# Fitting a helical minibinder to RelE

How can one small protein cover exposed hydrocarbon while also satisfying the charged groups around it? This is the problem posed by a site on the addiction module toxin RelE from Muribaculaceae, where isoleucine, leucine and alanine lie among aspartates, lysines and a glutamine.

The target sequence is: MDEYHLCPLDDIGNPKYEFYFLYKNGRCFCKEFIDSLQQKSDIDELAELLAIMGKVDNNNLPQSKYRHITGGKRDRKDVYEFKTKHLRLYAIKKEPDNYLVVAGYKKGQDKDIAKVFRHFNYIPDRIAIKDESDEVEAGKDSGSDDVK

The starting binder, 76 residues long, is: SKEKRIKELKKLIKNNKKIKKERISEAEAYLKKLKEAGTEESKELIEETKQKIRFYKNWFRRQIAKYEREIKELEQ

Here is the predicted structure of the unmutated complex.
């Protein structure tokens, strides 16, 4: 059985929605993508991308920055793209006010996003929230707090 | 090898500290100019610039801490 947990994405200013990295079996591909960014321009664009995420509020952003990803019959219908000129982050919108961030790519390095998200067709209704330091380090005995 | 990875991590830390300092300094200078202008248009830009400064401080701190921890693990 697959194990899921969330880590807060705390670098967004005063967002209307809560953002989390979604970990499946101890890995979040979006987090790995973000952590791999070392070029000054990429880090600047990441700051811009997080600002876009902080501004999202039902239909308030142009599709050049935020859009619904449509898929086929077997694909998830709740996947959204946040983007800048060169960066893309993909998230599942979990009602009422959450985005679970799953994947990230540079422009032109995208995979078939629908195929990626088929690995997330089942997500538990309740998912434990963990501290980022727990994810990086040492102890599984660090406190995990559900939704606080 | 461990020694090669430690060298890479030290380079990453140095680069991250350089970028952190540069970006925060630029943002603080811009923030000062916005506060001196004192317009209604600058109020929104002031808050956006403050948000960027918080992002750079937190992001680079976390990245550097991760690299430092990995070095400690490799050195045991």
């Amino acid at each position: 059985m697959d194990e899921y947990h969330l880590c807060p994405l705390d670098d967004i200013g005063n967002p209307k929605y809560e953002f989390y990295f979604l970990y499946k079996n101890g890995r979040c591909f979006c987090k790995e993508f973000i952590d791999s960014l070392q070029q000054k321009s990429d880090i600047d664009e990441l700051a811009e991308l997080l600002a876009i995420m902080g501004k999202v509020d039902n239909n308030n952003l142009p599709q050049s920055k935020y859009r619904h990803i449509t898929g086929g019959k077997r694909d998830r219908k709740d996947v959204y793209e946040f983007k800048t000129k060169h960066l893309r982050l993909y998230a599942i919108k979990k009602e009422p006010d959450n985005y679970l961030v799953v994947a990230g790519y540079k422009k032109g390095q995208d995979k078939d996003i629908a195929k990626v998200f088929r690995h997330f067709n089942y997500i538990p209704d309740r998912i434990a929230i963990k501290d980022e330091s727990d994810e990086v380090e040492a102890g599984k005995d660090s406190g995990s707090d559900d939704v606080k | 090898s461990k020694e090669k990875r430690i060298k890479e991590l030290k380079k990453l830390i140095k680069n991250n500290k350089k970028i952190k300092k540069e970006r925060i300094s630029e943002a603080e200078a811009y923030l000062k100019k916005l506060k001196e202008a004192g317009t209604e248009e600058s109020k929104e830009l002031i808050e956006e610039t403050k948000q960027k400064i918080r992002f750079y401080k937190n992001w680079f701190r976390r990245q550097i801490a991760k690299y430092e921890r990995e070095i400690k693990e490799l050195e045991q």

All structures and binding outcomes here are predictions from evaluating computer-built interfaces, not measurements. Each design is made from the baseline, the best design so far, and compared with it. Target residues are always labelled as such; all others belong to the binder.

At the start, binder helix 1 meets target Q38, K40, I43 and D44. Helix 2 lays F55, Y56, W59 and F60 across a hydrophobic patch formed by target I34, I43, L46, A47 and L50.

## The hydrophobic patch and its rim

Binding-wise, the E22R/F60W design is predicted to be impaired. In the baseline, E22 forms a salt bridge with target K40, and F60 rests against target I43. The variant cannot be placed reliably, so its contacts are unknown. Charge repulsion and crowding by the larger ring are both plausible causes.

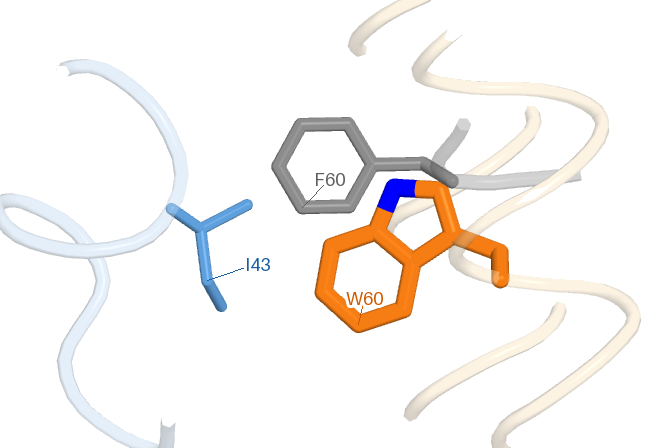
F60W beside target I43, with the old side chain in gray, the new one in orange and the target in blue. Only one of the repeated predictions is pictured each time, with dashes for its possible hydrogen bonds; the text goes by what most predictions agree on, which may be fewer bonds.

K66R/R69K is a probable improvement on this target. R66 keeps the lysine's salt bridge to target D35, and also packs against that residue and hydrogen-bonds to its backbone. K69 gives up contacts with target V136 and E137. Elsewhere, N58 gains a hydrogen bond to target D11, and L12 leaves target Q38. Arginine's broad guanidinium group may explain the gain, although neither change is tested alone. Both enter the baseline.

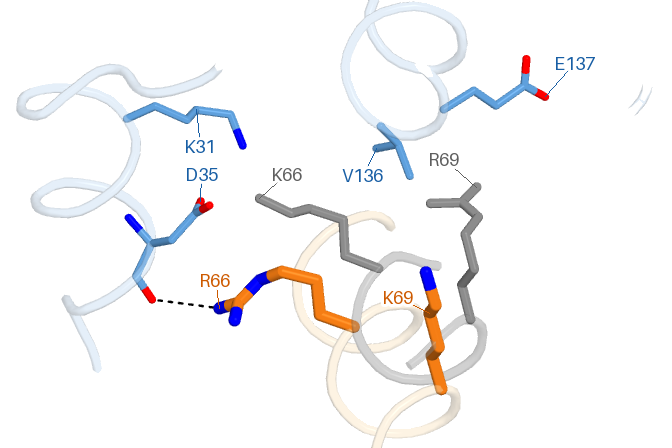
K66R/R69K with target K31, D35, V136 and E137.

Versus the baseline, W59F is predicted to bind better, and it is carried forward. Either ring touches target I43 and L46, while the hydrogen bond from Q63 to target D35 moves to that residue's backbone. The smaller ring may let helix 2 settle more comfortably.

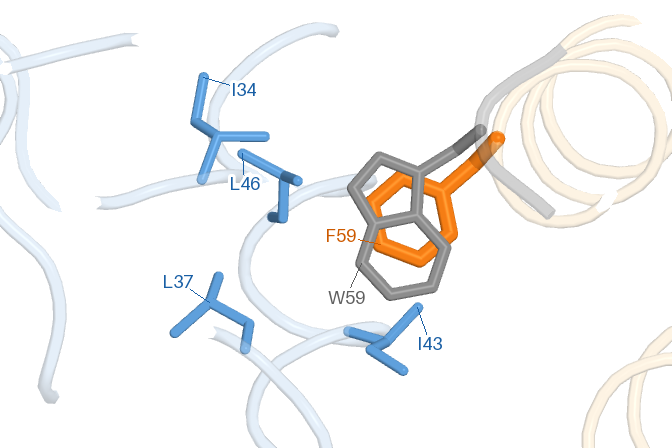
W59F with target I34, L37, I43 and L46.

## Along helix 2

If Q51Y/F59L is tested, it should come out far behind the baseline. It replaces both an amide bonded to the backbone of target I12 and the ring lying on target I43 and L46. No dependable pose emerges, but tyrosine may be too bulky beside the target loop, and leucine may cover the patch poorly.

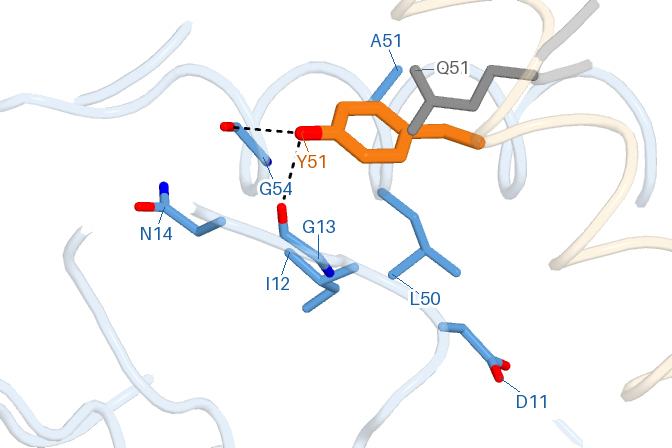
Q51Y with target D11, I12, G13 and L50.

Judged against the baseline, the modelled hold of N15R/N58P is far looser. Old and new residues alike only graze the target, position 15 at target Q38 and position 58 at target D11. However, F55 loses target I43 and F59 loses target L46, even as E44 gains a salt bridge to target K55. Proline lacks the backbone NH that a helix uses, so it may distort the segment carrying both rings.

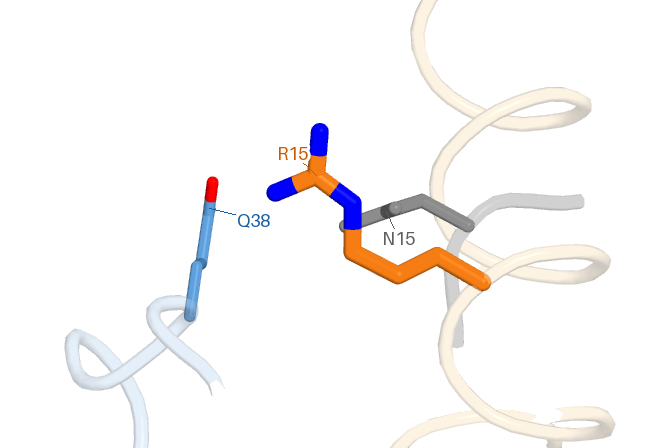
N15R beside target Q38.

For binding, K69R/K72A is computed to be improved, and it becomes the baseline. Neither position holds a lasting target contact before or after, so the contacts do not explain the gain.

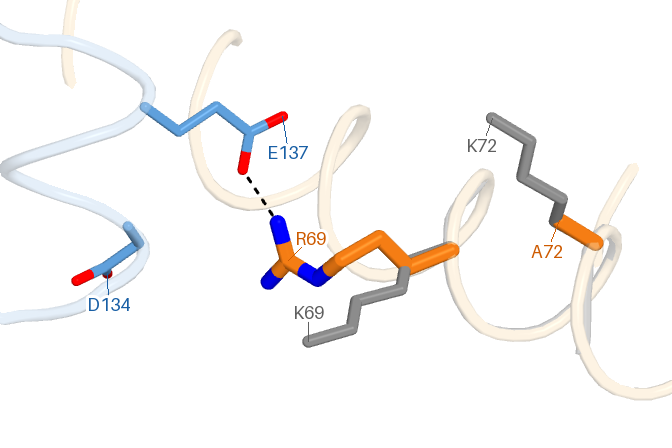
K69R/K72A with target D134 and E137, the old binder overlaid on the new pose.

K52F is a probable impairment. The lysine only brushes target A47, whereas phenylalanine packs against it, so an added contact need not help. One possible cost is the loss of a positive charge near an acidic surface.

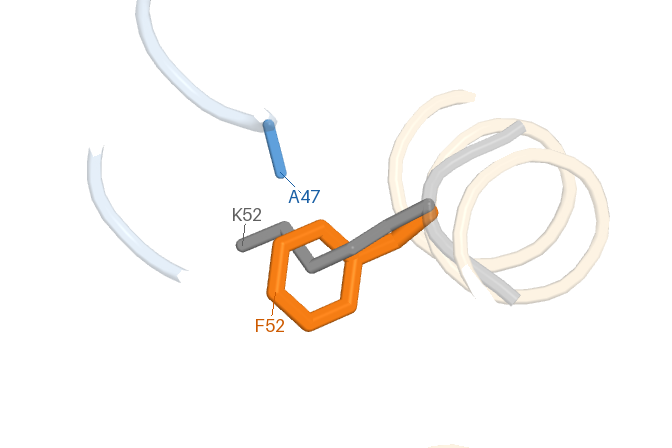
K52F beside target A47.

Compared with the baseline, E47K/Y67N is expected to bind worse. Position 47 has no regular partner in either form. Asparagine, probably too short to reach, loses the hydrogen bond from Y67 to target Q38, and Q51 no longer packs against target G13. The cost cannot be assigned to either change alone.

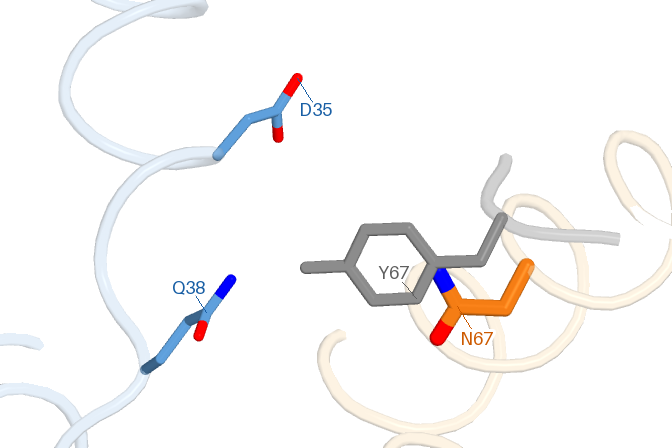
Y67N with target D35 and Q38.

## From target D35 to target D44

If K18E/F60L is tested, it should come out far ahead of the baseline, and both changes are kept. Position 18 has no persistent target contact, and L60 only skims target I43, where F60 had packed. Y56 gains packing against target A47, while R23 loses packing against target D44 and Y67 loses its hydrogen bond to target Q38. A smaller residue at 60 may let its neighbours seat better, but the contacts hardly explain so large a gain.

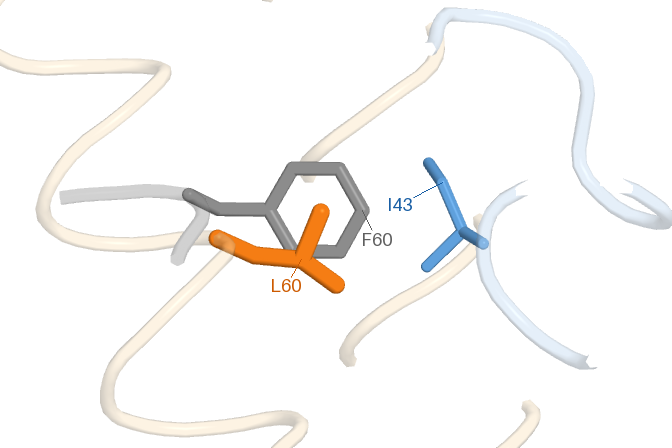
F60L beside target I43.

Against this new baseline, Q63H/R69K has a looser predicted hold. Like glutamine, H63 packs against target D35 and bonds to its backbone. It adds a hydrogen bond to the backbone of target L37, and Q51 gains one to that of target I12. Position 69 stays unengaged. The contacts leave the decline unexplained.

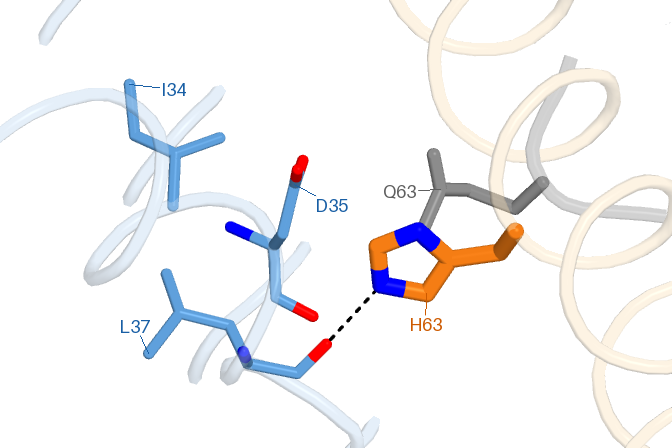
Q63H with target I34, D35 and L37.

Binding-wise, R23D/Q63Y is predicted to be severely impaired. In the baseline, R23 lies against target K40, despite their like charges, and forms a salt bridge with target D44. The variant has no trustworthy pose. Aspartate would presumably repel target D44, and tyrosine may not fit where Q63 meets target D35.

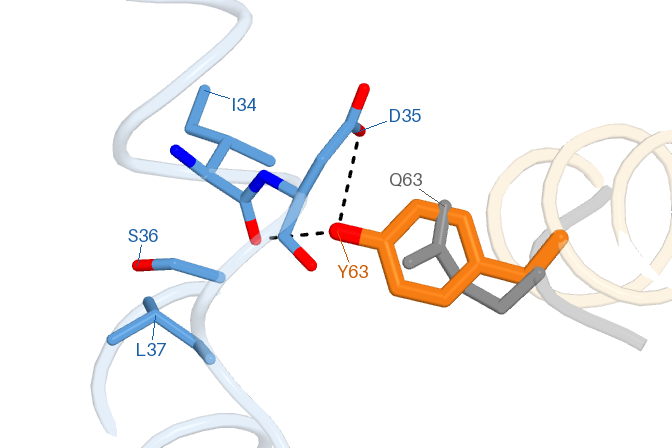
Q63Y with target I34, D35, S36 and L37.

L12E/Q63E is a probable impairment, and a large one. It puts carboxylates in place of L12, which rests on target Q38, and Q63, which bonds to the backbone of target D35. The new arrangement is uncertain, but glutamate cannot donate a hydrogen bond as glutamine does, and at 63 it would bring negative charge beside an aspartate.

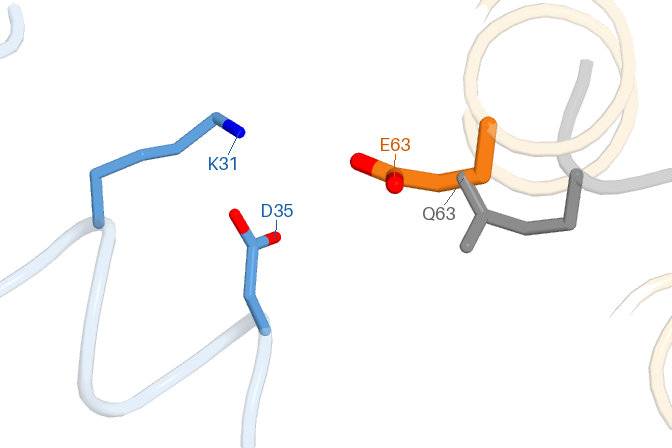
Q63E with target K31 and D35.

Versus the baseline, R23Q/E73Y is modelled to bind worse. Q23 hydrogen-bonds to target K40 and D44, removing the like-charge pairing but also the salt bridge, while position 73 remains free. N15, N16 and Y67 gain hydrogen bonds to target Q38, and Q51 loses one to the backbone of target D11. The salt bridge may be worth more than these neutral replacements.

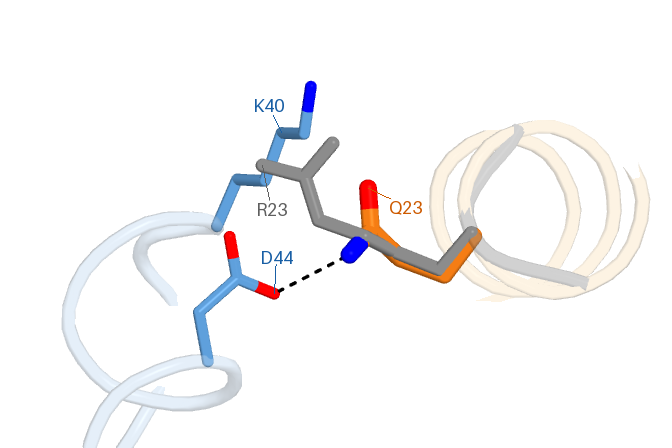
R23Q with target K40 and D44, the old binder overlaid on the new pose.

## The aromatic pair and the flanks

If F55L/Y56F is tested, it should fall far behind the baseline. F55 spans target I43, L46, A47 and L50, while Y56 covers target I43 and A47 and hydrogen-bonds to target D44. The variant cannot be positioned with confidence. Losing the ring at 55, the hydroxyl at 56, or both could be responsible.

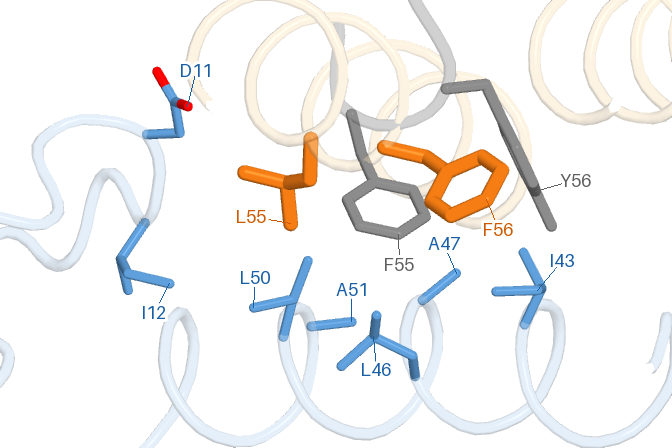
F55L/Y56F with target I43, L46, A47 and L50.

Judged against the baseline, the predicted hold of R69S is about as firm. Neither side chain steadily engages the target, which fits the result. The baseline keeps R69.

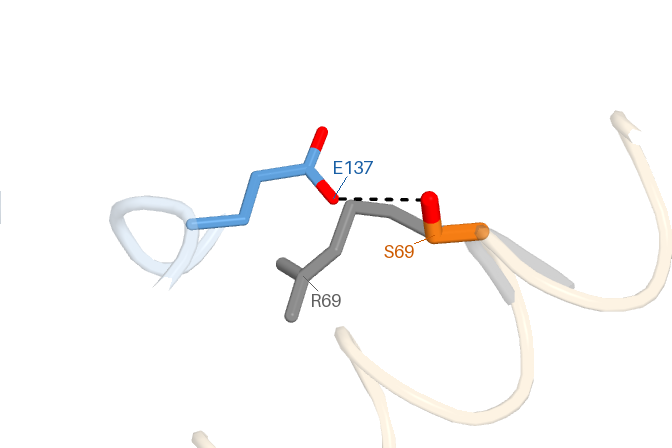
R69S with target E137, the old binder overlaid on the new pose.

For binding, L12I/N16G is computed to be impaired. I12 still packs against target Q38, but glycine loses the light touch of N16 on target I43. The pose shifts, and Q63 gains a bond to the backbone of target L37. Both new residues favor helices less than those they replace, which may unsettle helix 1.

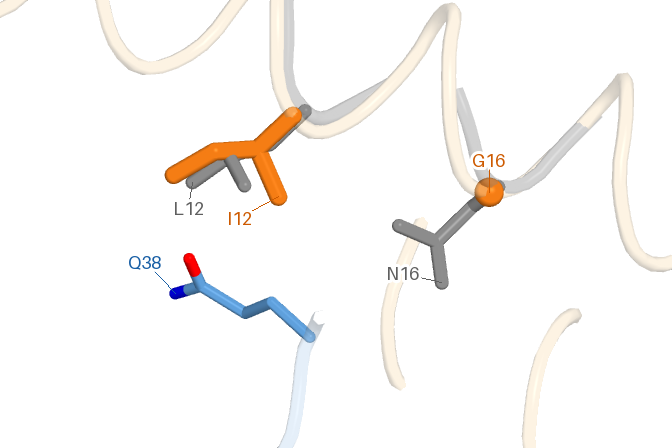
L12I/N16G with target Q38, the old binder overlaid on the new pose.

I19M/R69E is probably a wash, and it is not adopted. M19 keeps its contact with target K40 and also reaches target I43, while position 69 still has no partner. R23 moves clear of the charge on target K40, but Y56 loses target I43 and R66 loses its salt bridge to target D35. Gains and losses may cancel.

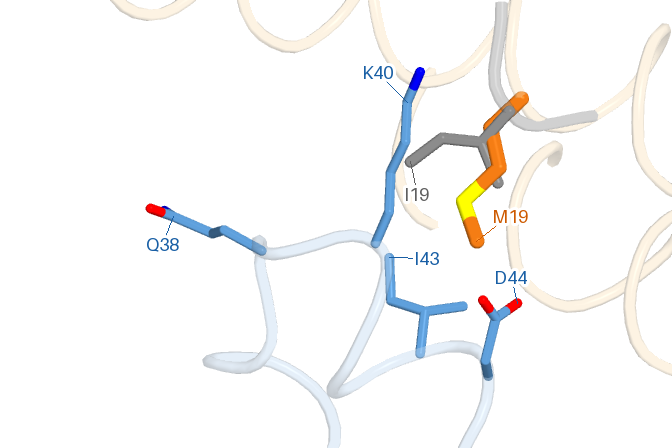
I19M with target Q38, K40, I43 and D44.

## The assembled interface

The best design carries K18E/W59F/F60L/K66R/K72A, with position 69 back at its original arginine. Its interface is modelled with confidence, and it is predicted to bind far better than the start.

Its sequence is: SKEKRIKELKKLIKNNKEIKKERISEAEAYLKKLKEAGTEESKELIEETKQKIRFYKNFLRRQIARYEREIAELEQ

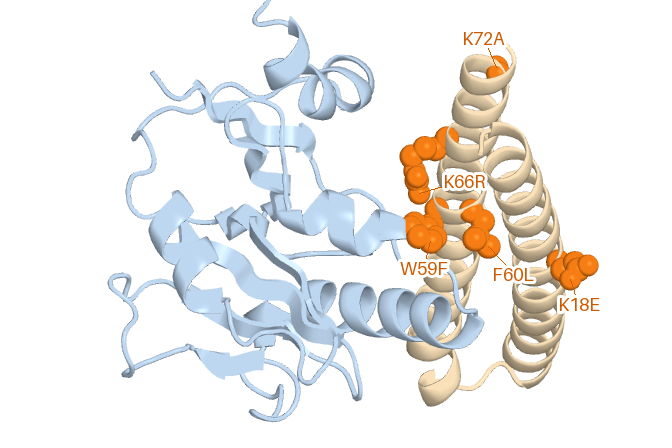
The whole final complex, with the target pale blue, the binder pale orange and side chains that differ from the start as orange spheres.

The predictions favor an aromatic centre of F55, Y56 and F59 over the hydrophobic patch, with the tyrosine also bonding to target D44. Extra bulk is not automatically useful: phenylalanine does better than tryptophan at 59 and worse than lysine at 52, and leucine at 60 is favored in combination with E18.

Around that centre, they favor complementary charges: R23 for target D44, R62 for target D11, R66 for target D35, E22 for target K40 and E48 for target K55. Neutral amides at 51 and 63 bond to the target backbone, while position 69 tolerates quite different side chains. The cautions rest on paired changes, but they argue against reversing the charge at 22 or 23, putting an acid or a ring at 63, trimming the central aromatics further, and introducing proline or glycine into the contacting helices.